# Reshaping an antibody interface with tRNA 2-thiouridine synthesizing protein A

The target is tRNA 2-thiouridine synthesizing protein A from Candidatus Competibacteraceae.

Target sequence: MNAAHDPIHTLDLSGLVCPLPLLKTKQAMAKMAAGEVIRVIATDKSVVIDFRVFIDRFGHELIEFSEADEHFVFVLRKALAS

Starting antibody Fv, with heavy and light chains each numbered sequentially: VH: DVQLQESGPGLVKPSQSLSLTCSVTGYSITSSGIWNWIRQFPGNKLEWMGYIYIEDFTIYNPSLKNRVSITRDTSKNQFFLKLNSVTAEDTARYYCTRERKYIPYWGQGTLVTVSA VL: DIVMTQSQKFMSTSVGDRVSITCKASQNLFDDLAWYQQKPGQSPKLLIYSVSTRHTGVPDRFTGSGSGTDFTLTINNMKSEDLADYFCQQGFIEPLTFGAGTKLELK

All structures and effects on binding described here are computed predictions, not measurements.

## The light-chain loops and CDR-H3

The first design changes light aspartate 31 to glutamate and light phenylalanine 92 to tyrosine. Asp31 rests against target Ala30 and forms a salt bridge with target Lys78. Phe92 lies against target Leu23 and Lys26, and its backbone hydrogen-bonds to that lysine.

Swapping in the pair is predicted to make a stronger binder, and this becomes the parent sequence. Both residues keep the old contacts, and Tyr92 adds a hydrogen bond to target Gln27. The added hydroxyl or the longer reach of glutamate could help, but their contributions cannot be separated here.

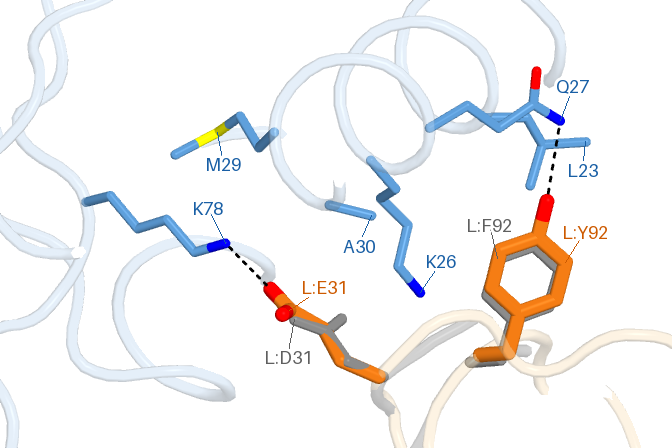
Light phenylalanine 92 to tyrosine and aspartate 31 to glutamate, with old side chains gray, new ones orange, and target Leu23, Lys26, Gln27, Met29, Ala30 and Lys78 blue. Only one of the repeated predictions is pictured each time, with dashes for its possible hydrogen bonds; some don't hold up in repeat predictions, and the text doesn't count them.

The next design changes heavy tyrosine 102 to asparagine and light phenylalanine 30 to tyrosine. Tyr102, in CDR-H3, touches target Phe58 and bonds backbone to backbone with target Arg57. Phe30, in CDR-L1, covers target Gln27 and Ala30.

The predicted effect is favorable, and both changes are carried forward. The old contacts at both positions remain, and Asn102 adds a hydrogen bond to the backbone of target Phe58. A small amide may suit this exposed backbone, although Tyr30 could also contribute and several contacts shift elsewhere.

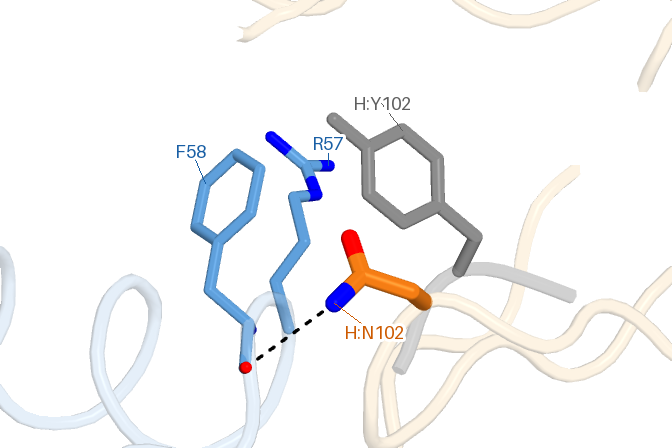
Heavy tyrosine 102 to asparagine, beside target Arg57 and Phe58.

Light tyrosine 30 to tryptophan is now paired with light tyrosine 92 to arginine. Tyr30 sits on target Gln27 and Ala30, while Tyr92 meets target Leu23, Lys26 and Gln27.

Binding is predicted to be greatly weakened relative to the parent sequence, which stays in place. Trp30 keeps its contacts and also reaches target Lys31, but Arg92 retains only the backbone bond to target Lys26. Lost nonpolar packing and a positive charge near that lysine are plausible causes, though the bulkier tryptophan may share the blame.

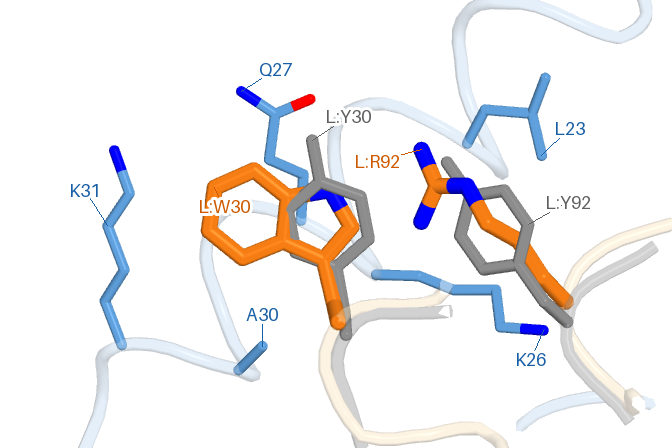
Light tyrosine 92 to arginine and tyrosine 30 to tryptophan, with target Leu23, Lys26, Gln27, Ala30 and Lys31.

Within CDR-H3, a design changes heavy arginine 100 to tryptophan and heavy asparagine 102 to arginine. Arg100 only grazes target Asp56 and Arg57. Asn102 touches target Phe58 and bonds to the target backbone at Arg57 and Phe58.

Relative to the parent sequence, this design is expected to bind worse, and it is dropped. Trp100 settles against target Asp56, while Arg102 loses the hydrogen bond to target Phe58, and light Glu31 loses its contacts too. Two large side chains may fit this loop poorly, but neither is tested alone.

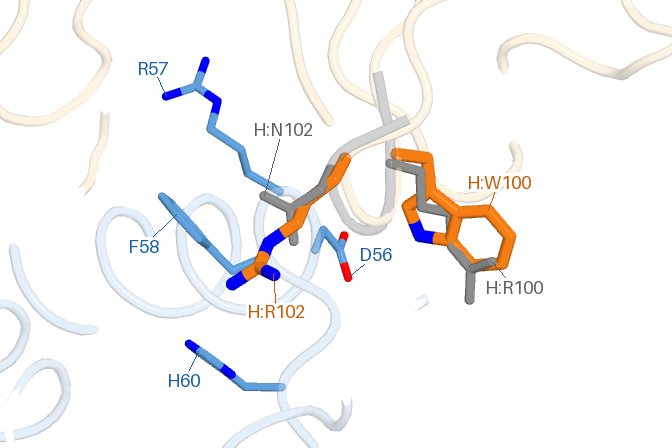
Heavy asparagine 102 to arginine and arginine 100 to tryptophan, with target Asp56, Arg57, Phe58 and His60.

## CDR-H1, CDR-L3 and their neighbors

Heavy isoleucine 34 to leucine alters a CDR-H1 residue that leans on target Asp56 and Arg57.

Against the target, the variant is predicted to perform on par with the parent sequence, so it is not kept. Leu34 touches target Val53 and Arg57, and light Leu96 also comes against that arginine. The two similarly sized hydrophobic residues seem to fill this space equally well.

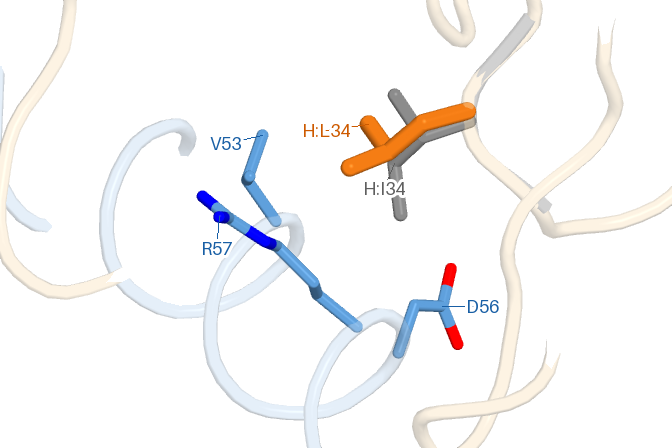
Heavy isoleucine 34 to leucine, near target Val53, Asp56 and Arg57.

In CDR-L3, the next change is light glycine 91 to leucine. The glycine's only contact is a backbone hydrogen bond to target Lys26.

The prediction is that this change strengthens the interface, and it joins the parent sequence. Leu91 preserves the bond and adds packing against target Phe58, while a few other contacts rearrange. Since this change comes alone, it earns the credit, probably because a side chain now covers aromatic surface that glycine cannot reach.

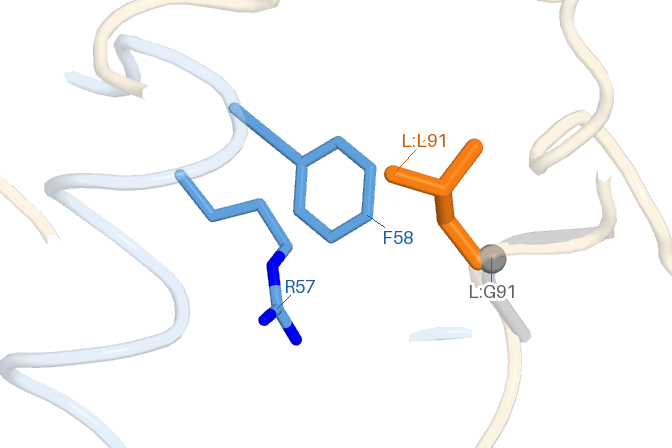
Light glycine 91 to leucine, beside target Arg57 and Phe58.

Another design combines light glutamate 31 to aspartate with light tyrosine 92 to leucine. Glu31 contacts target Ala30 and Lys78. Tyr92 lies on target Leu23 and Lys26 and hydrogen-bonds to target Gln27.

Swapping these in is expected to leave an equally good binder, and the parent sequence stands. Asp31 keeps the salt bridge, and Leu92 keeps everything except the bond to Gln27. That bond therefore looks dispensable in this background, and nonpolar packing may be the main job of light position 92.

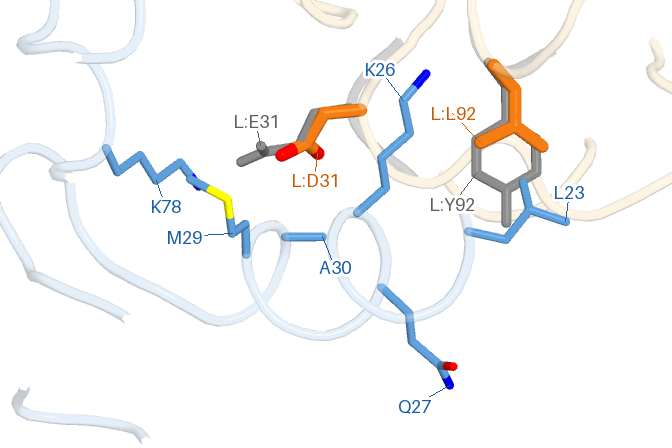
Light tyrosine 92 to leucine and glutamate 31 to aspartate, with target Leu23, Lys26, Gln27, Met29, Ala30 and Lys78.

Heavy isoleucine 34 to leucine returns alongside light glutamate 31 to leucine. Ile34 now touches target Val53 and Arg57, while Glu31 rests on target Ala30 and pairs with target Lys78.

The computed effect on binding is negligible, and neither change is adopted. Both leucines maintain the packing, but the salt bridge disappears. It may be worth little here, as often happens when water competes for both charges.

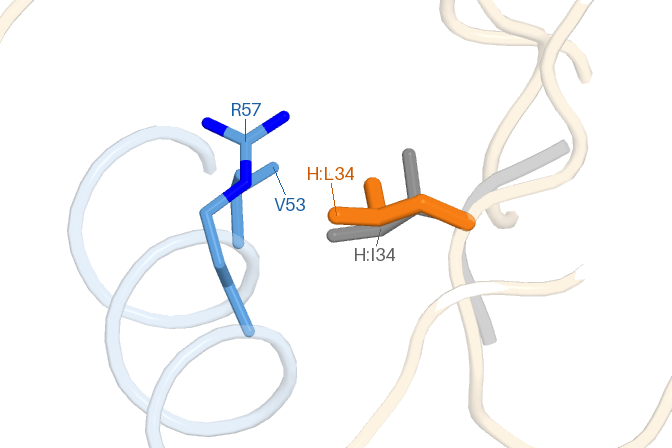
Heavy isoleucine 34 to leucine, with target Val53 and Arg57.

The following design pairs heavy isoleucine 34 to leucine with heavy lysine 101 to serine. Ile34 again starts against target Val53 and Arg57. Lys101 touches target Gly59 and makes backbone-to-backbone bonds with target Asp56 and Arg57.

Predicted binding is essentially unchanged, so the parent sequence remains. Leu34 keeps the same partners, and Ser101 gives up Gly59 but holds the backbone bonds. Heavy position 101 appears to work mainly through its main chain.

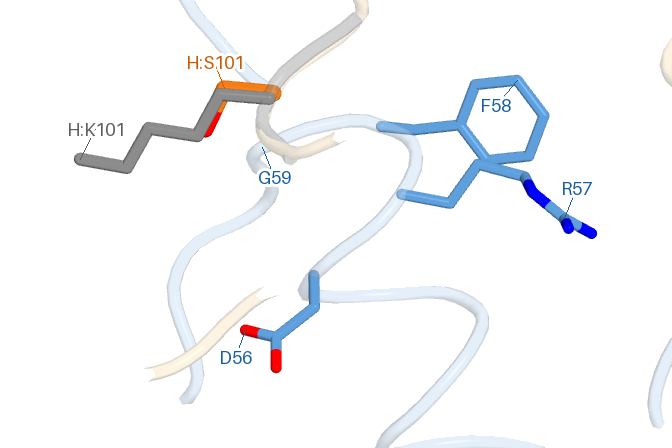
Heavy lysine 101 to serine, alongside target Asp56, Arg57, Phe58 and Gly59.

## CDR-H2 and the surrounding loops

Next come heavy tyrosine 53 to tryptophan and light glutamate 94 to glutamine. Tyr53, in CDR-H2, nestles among target Ile49, Arg52, Val53 and Asp56, hydrogen-bonding to Asp56 and the backbone of Arg52. Glu94 forms a salt bridge with target Arg57.

Relative to the parent sequence, the design is predicted to bind far worse, and it is discarded. Its modelled complex is too uncertain for new contacts to be read. Tryptophan is larger and lacks the hydroxyl, and glutamine lacks the charge, so either or both could be responsible.

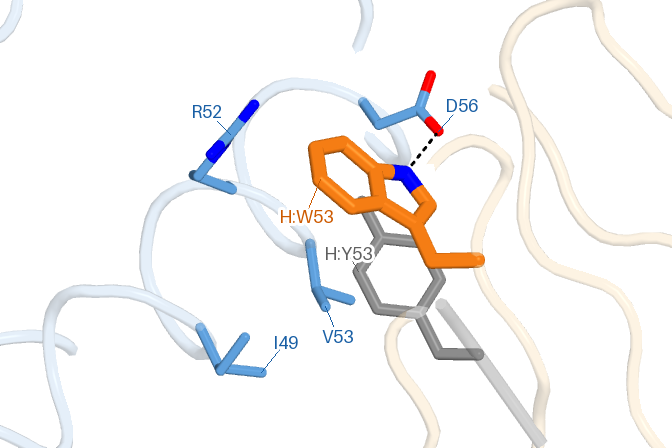
Heavy tyrosine 53 to tryptophan, with target Ile49, Arg52, Val53 and Asp56.

Heavy serine 32 to alanine is combined with light leucine 91 to arginine. Ser32 just brushes target Asp56. Leu91 lies against target Phe58 and bonds through its backbone to target Lys26.

Against the target, this variant is expected to match the parent sequence, which is retained. Ala32 remains marginal, and Arg91 keeps both of the leucine's interactions. The hydrocarbon stem of arginine may stand in for leucine against the ring.

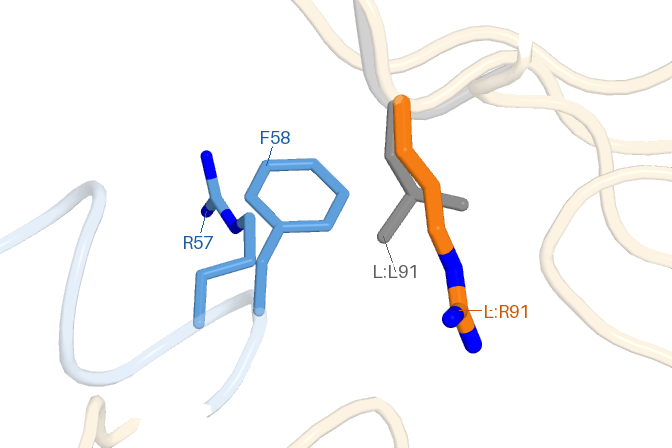
Light leucine 91 to arginine, near target Arg57 and Phe58.

A further design changes heavy serine 32 to glycine and heavy isoleucine 54 to tryptophan. Ser32 scarcely reaches target Asp56, while Ile54 rests on target Ile49 and Arg52.

The prediction leaves the interface about as strong as before, and the changes are set aside. Gly32 has no stable contact, and Trp54 trades the packing for a hydrogen bond to target Asp56. Heavy Glu55 gains a salt bridge with target Arg52, while heavy Lys101 loses its backbone bond to target Arg57. These gains and losses may cancel.

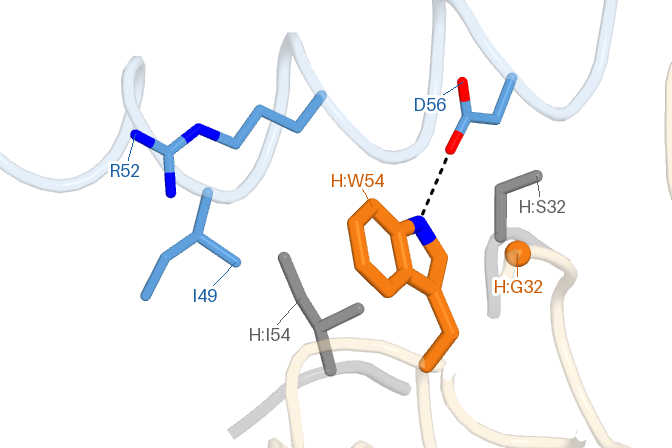
Heavy isoleucine 54 to tryptophan and serine 32 to glycine, with target Ile49, Arg52 and Asp56.

## The light-chain flank and CDR-H3

Light tyrosine 30 to leucine replaces the ring that covers target Gln27 and Ala30.

Swapping in leucine is predicted to give a comparable binder, and the parent sequence keeps its tyrosine. Leu30 reaches both residues plus target Lys26, although heavy Glu99 and light Glu31 lose some packing. This patch of helix apparently does not require an aromatic partner.

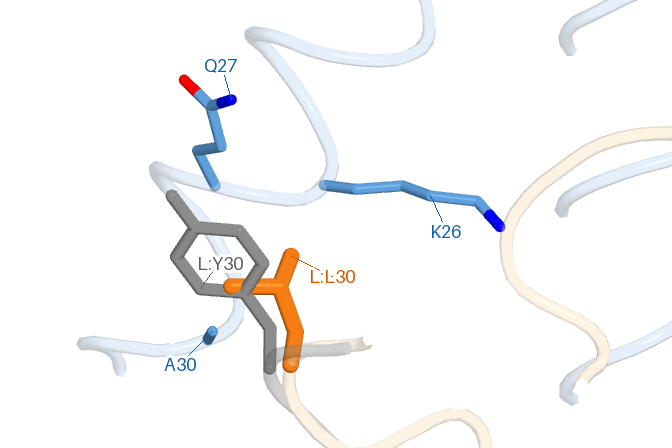
Light tyrosine 30 to leucine, beside target Lys26, Gln27 and Ala30.

Heavy arginine 100 to serine shortens a side chain that only skims target Asp56 and Arg57.

No real effect on binding is predicted, and the change is not carried forward. Ser100 hydrogen-bonds to target Asp56, and heavy Phe57 gains contact with target Val53. The contacts do not explain why these additions bring no benefit, but the arginine itself seems unnecessary.

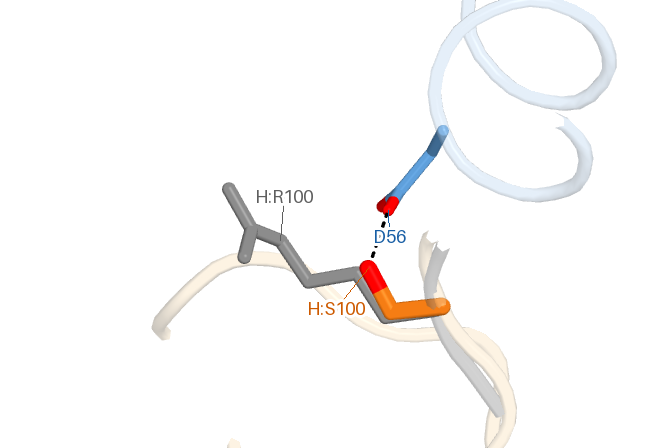
Heavy arginine 100 to serine, next to target Asp56.

Light tyrosine 49 to tryptophan is paired with light tyrosine 92 to leucine. Tyr49, a framework residue, hydrogen-bonds to target Ser82, and Tyr92 contacts target Leu23, Lys26 and Gln27.

Predicted binding is about the same as for the parent sequence, which stays. Trp49 makes no lasting contact, and Leu92 again keeps its packing and backbone bond while losing Gln27. Neither tyrosine's side-chain hydrogen bond appears essential.

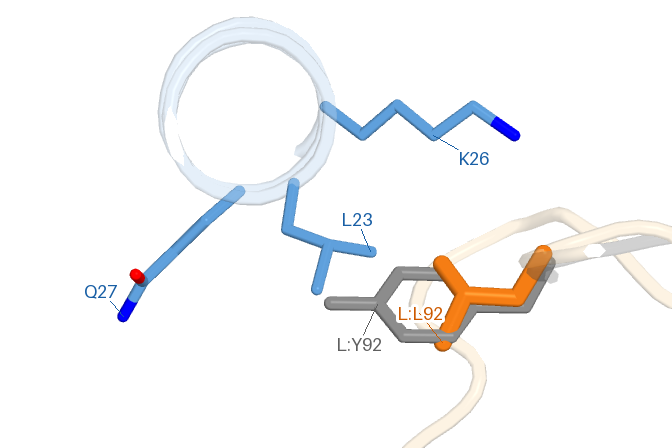
Light tyrosine 92 to leucine, with target Leu23, Lys26 and Gln27.

## The interface as a whole

The best design carries heavy tyrosine 102 to asparagine and four light-chain changes: phenylalanine 30 to tyrosine, aspartate 31 to glutamate, glycine 91 to leucine and phenylalanine 92 to tyrosine. It is predicted to bind far better than the starting antibody, with a confidently modelled interface.

Its sequence: VH: DVQLQESGPGLVKPSQSLSLTCSVTGYSITSSGIWNWIRQFPGNKLEWMGYIYIEDFTIYNPSLKNRVSITRDTSKNQFFLKLNSVTAEDTARYYCTRERKNIPYWGQGTLVTVSA VL: DIVMTQSQKFMSTSVGDRVSITCKASQNLYEDLAWYQQKPGQSPKLLIYSVSTRHTGVPDRFTGSGSGTDFTLTINNMKSEDLADYFCQQLYIEPLTFGAGTKLELK

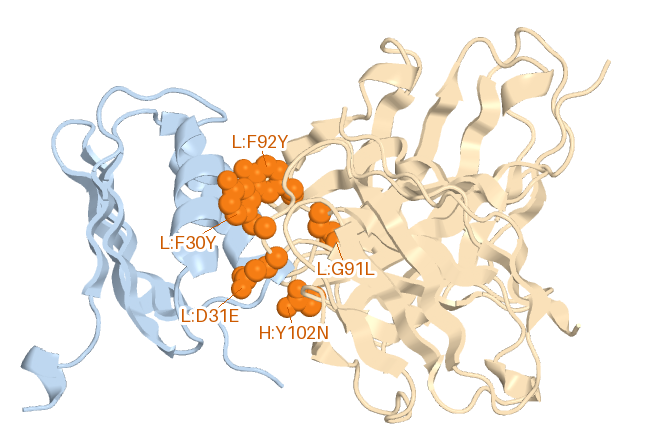
The whole final complex, with the target pale blue, the binder pale orange and side chains that differ from the start as orange spheres.

The predictions favor a binder that grips the target from Ile49 to Phe58. Heavy Tyr53 supplies packing and hydrogen bonds there, supported by isoleucine or leucine at heavy 34, while heavy Glu99 and light Glu94 pair with target Arg57. CDR-H3 bonds to the target backbone, with a compact asparagine at heavy 102 in the best design. The clearest single gain comes from giving light 91 a side chain that reaches target Phe58.

On the target helix around Lys26, the predictions favor tyrosine or leucine at light 92 and accept either at light 30. Light Asp32 pairs with that lysine, though its importance is untested. Light 31 and 49 and heavy 32, 54, 100 and 101 look more tolerant of substitution.

The combinations to avoid are arginine at light 92 with tryptophan at light 30, tryptophan at heavy 53 with glutamine at light 94, and, less severely, tryptophan at heavy 100 with arginine at heavy 102.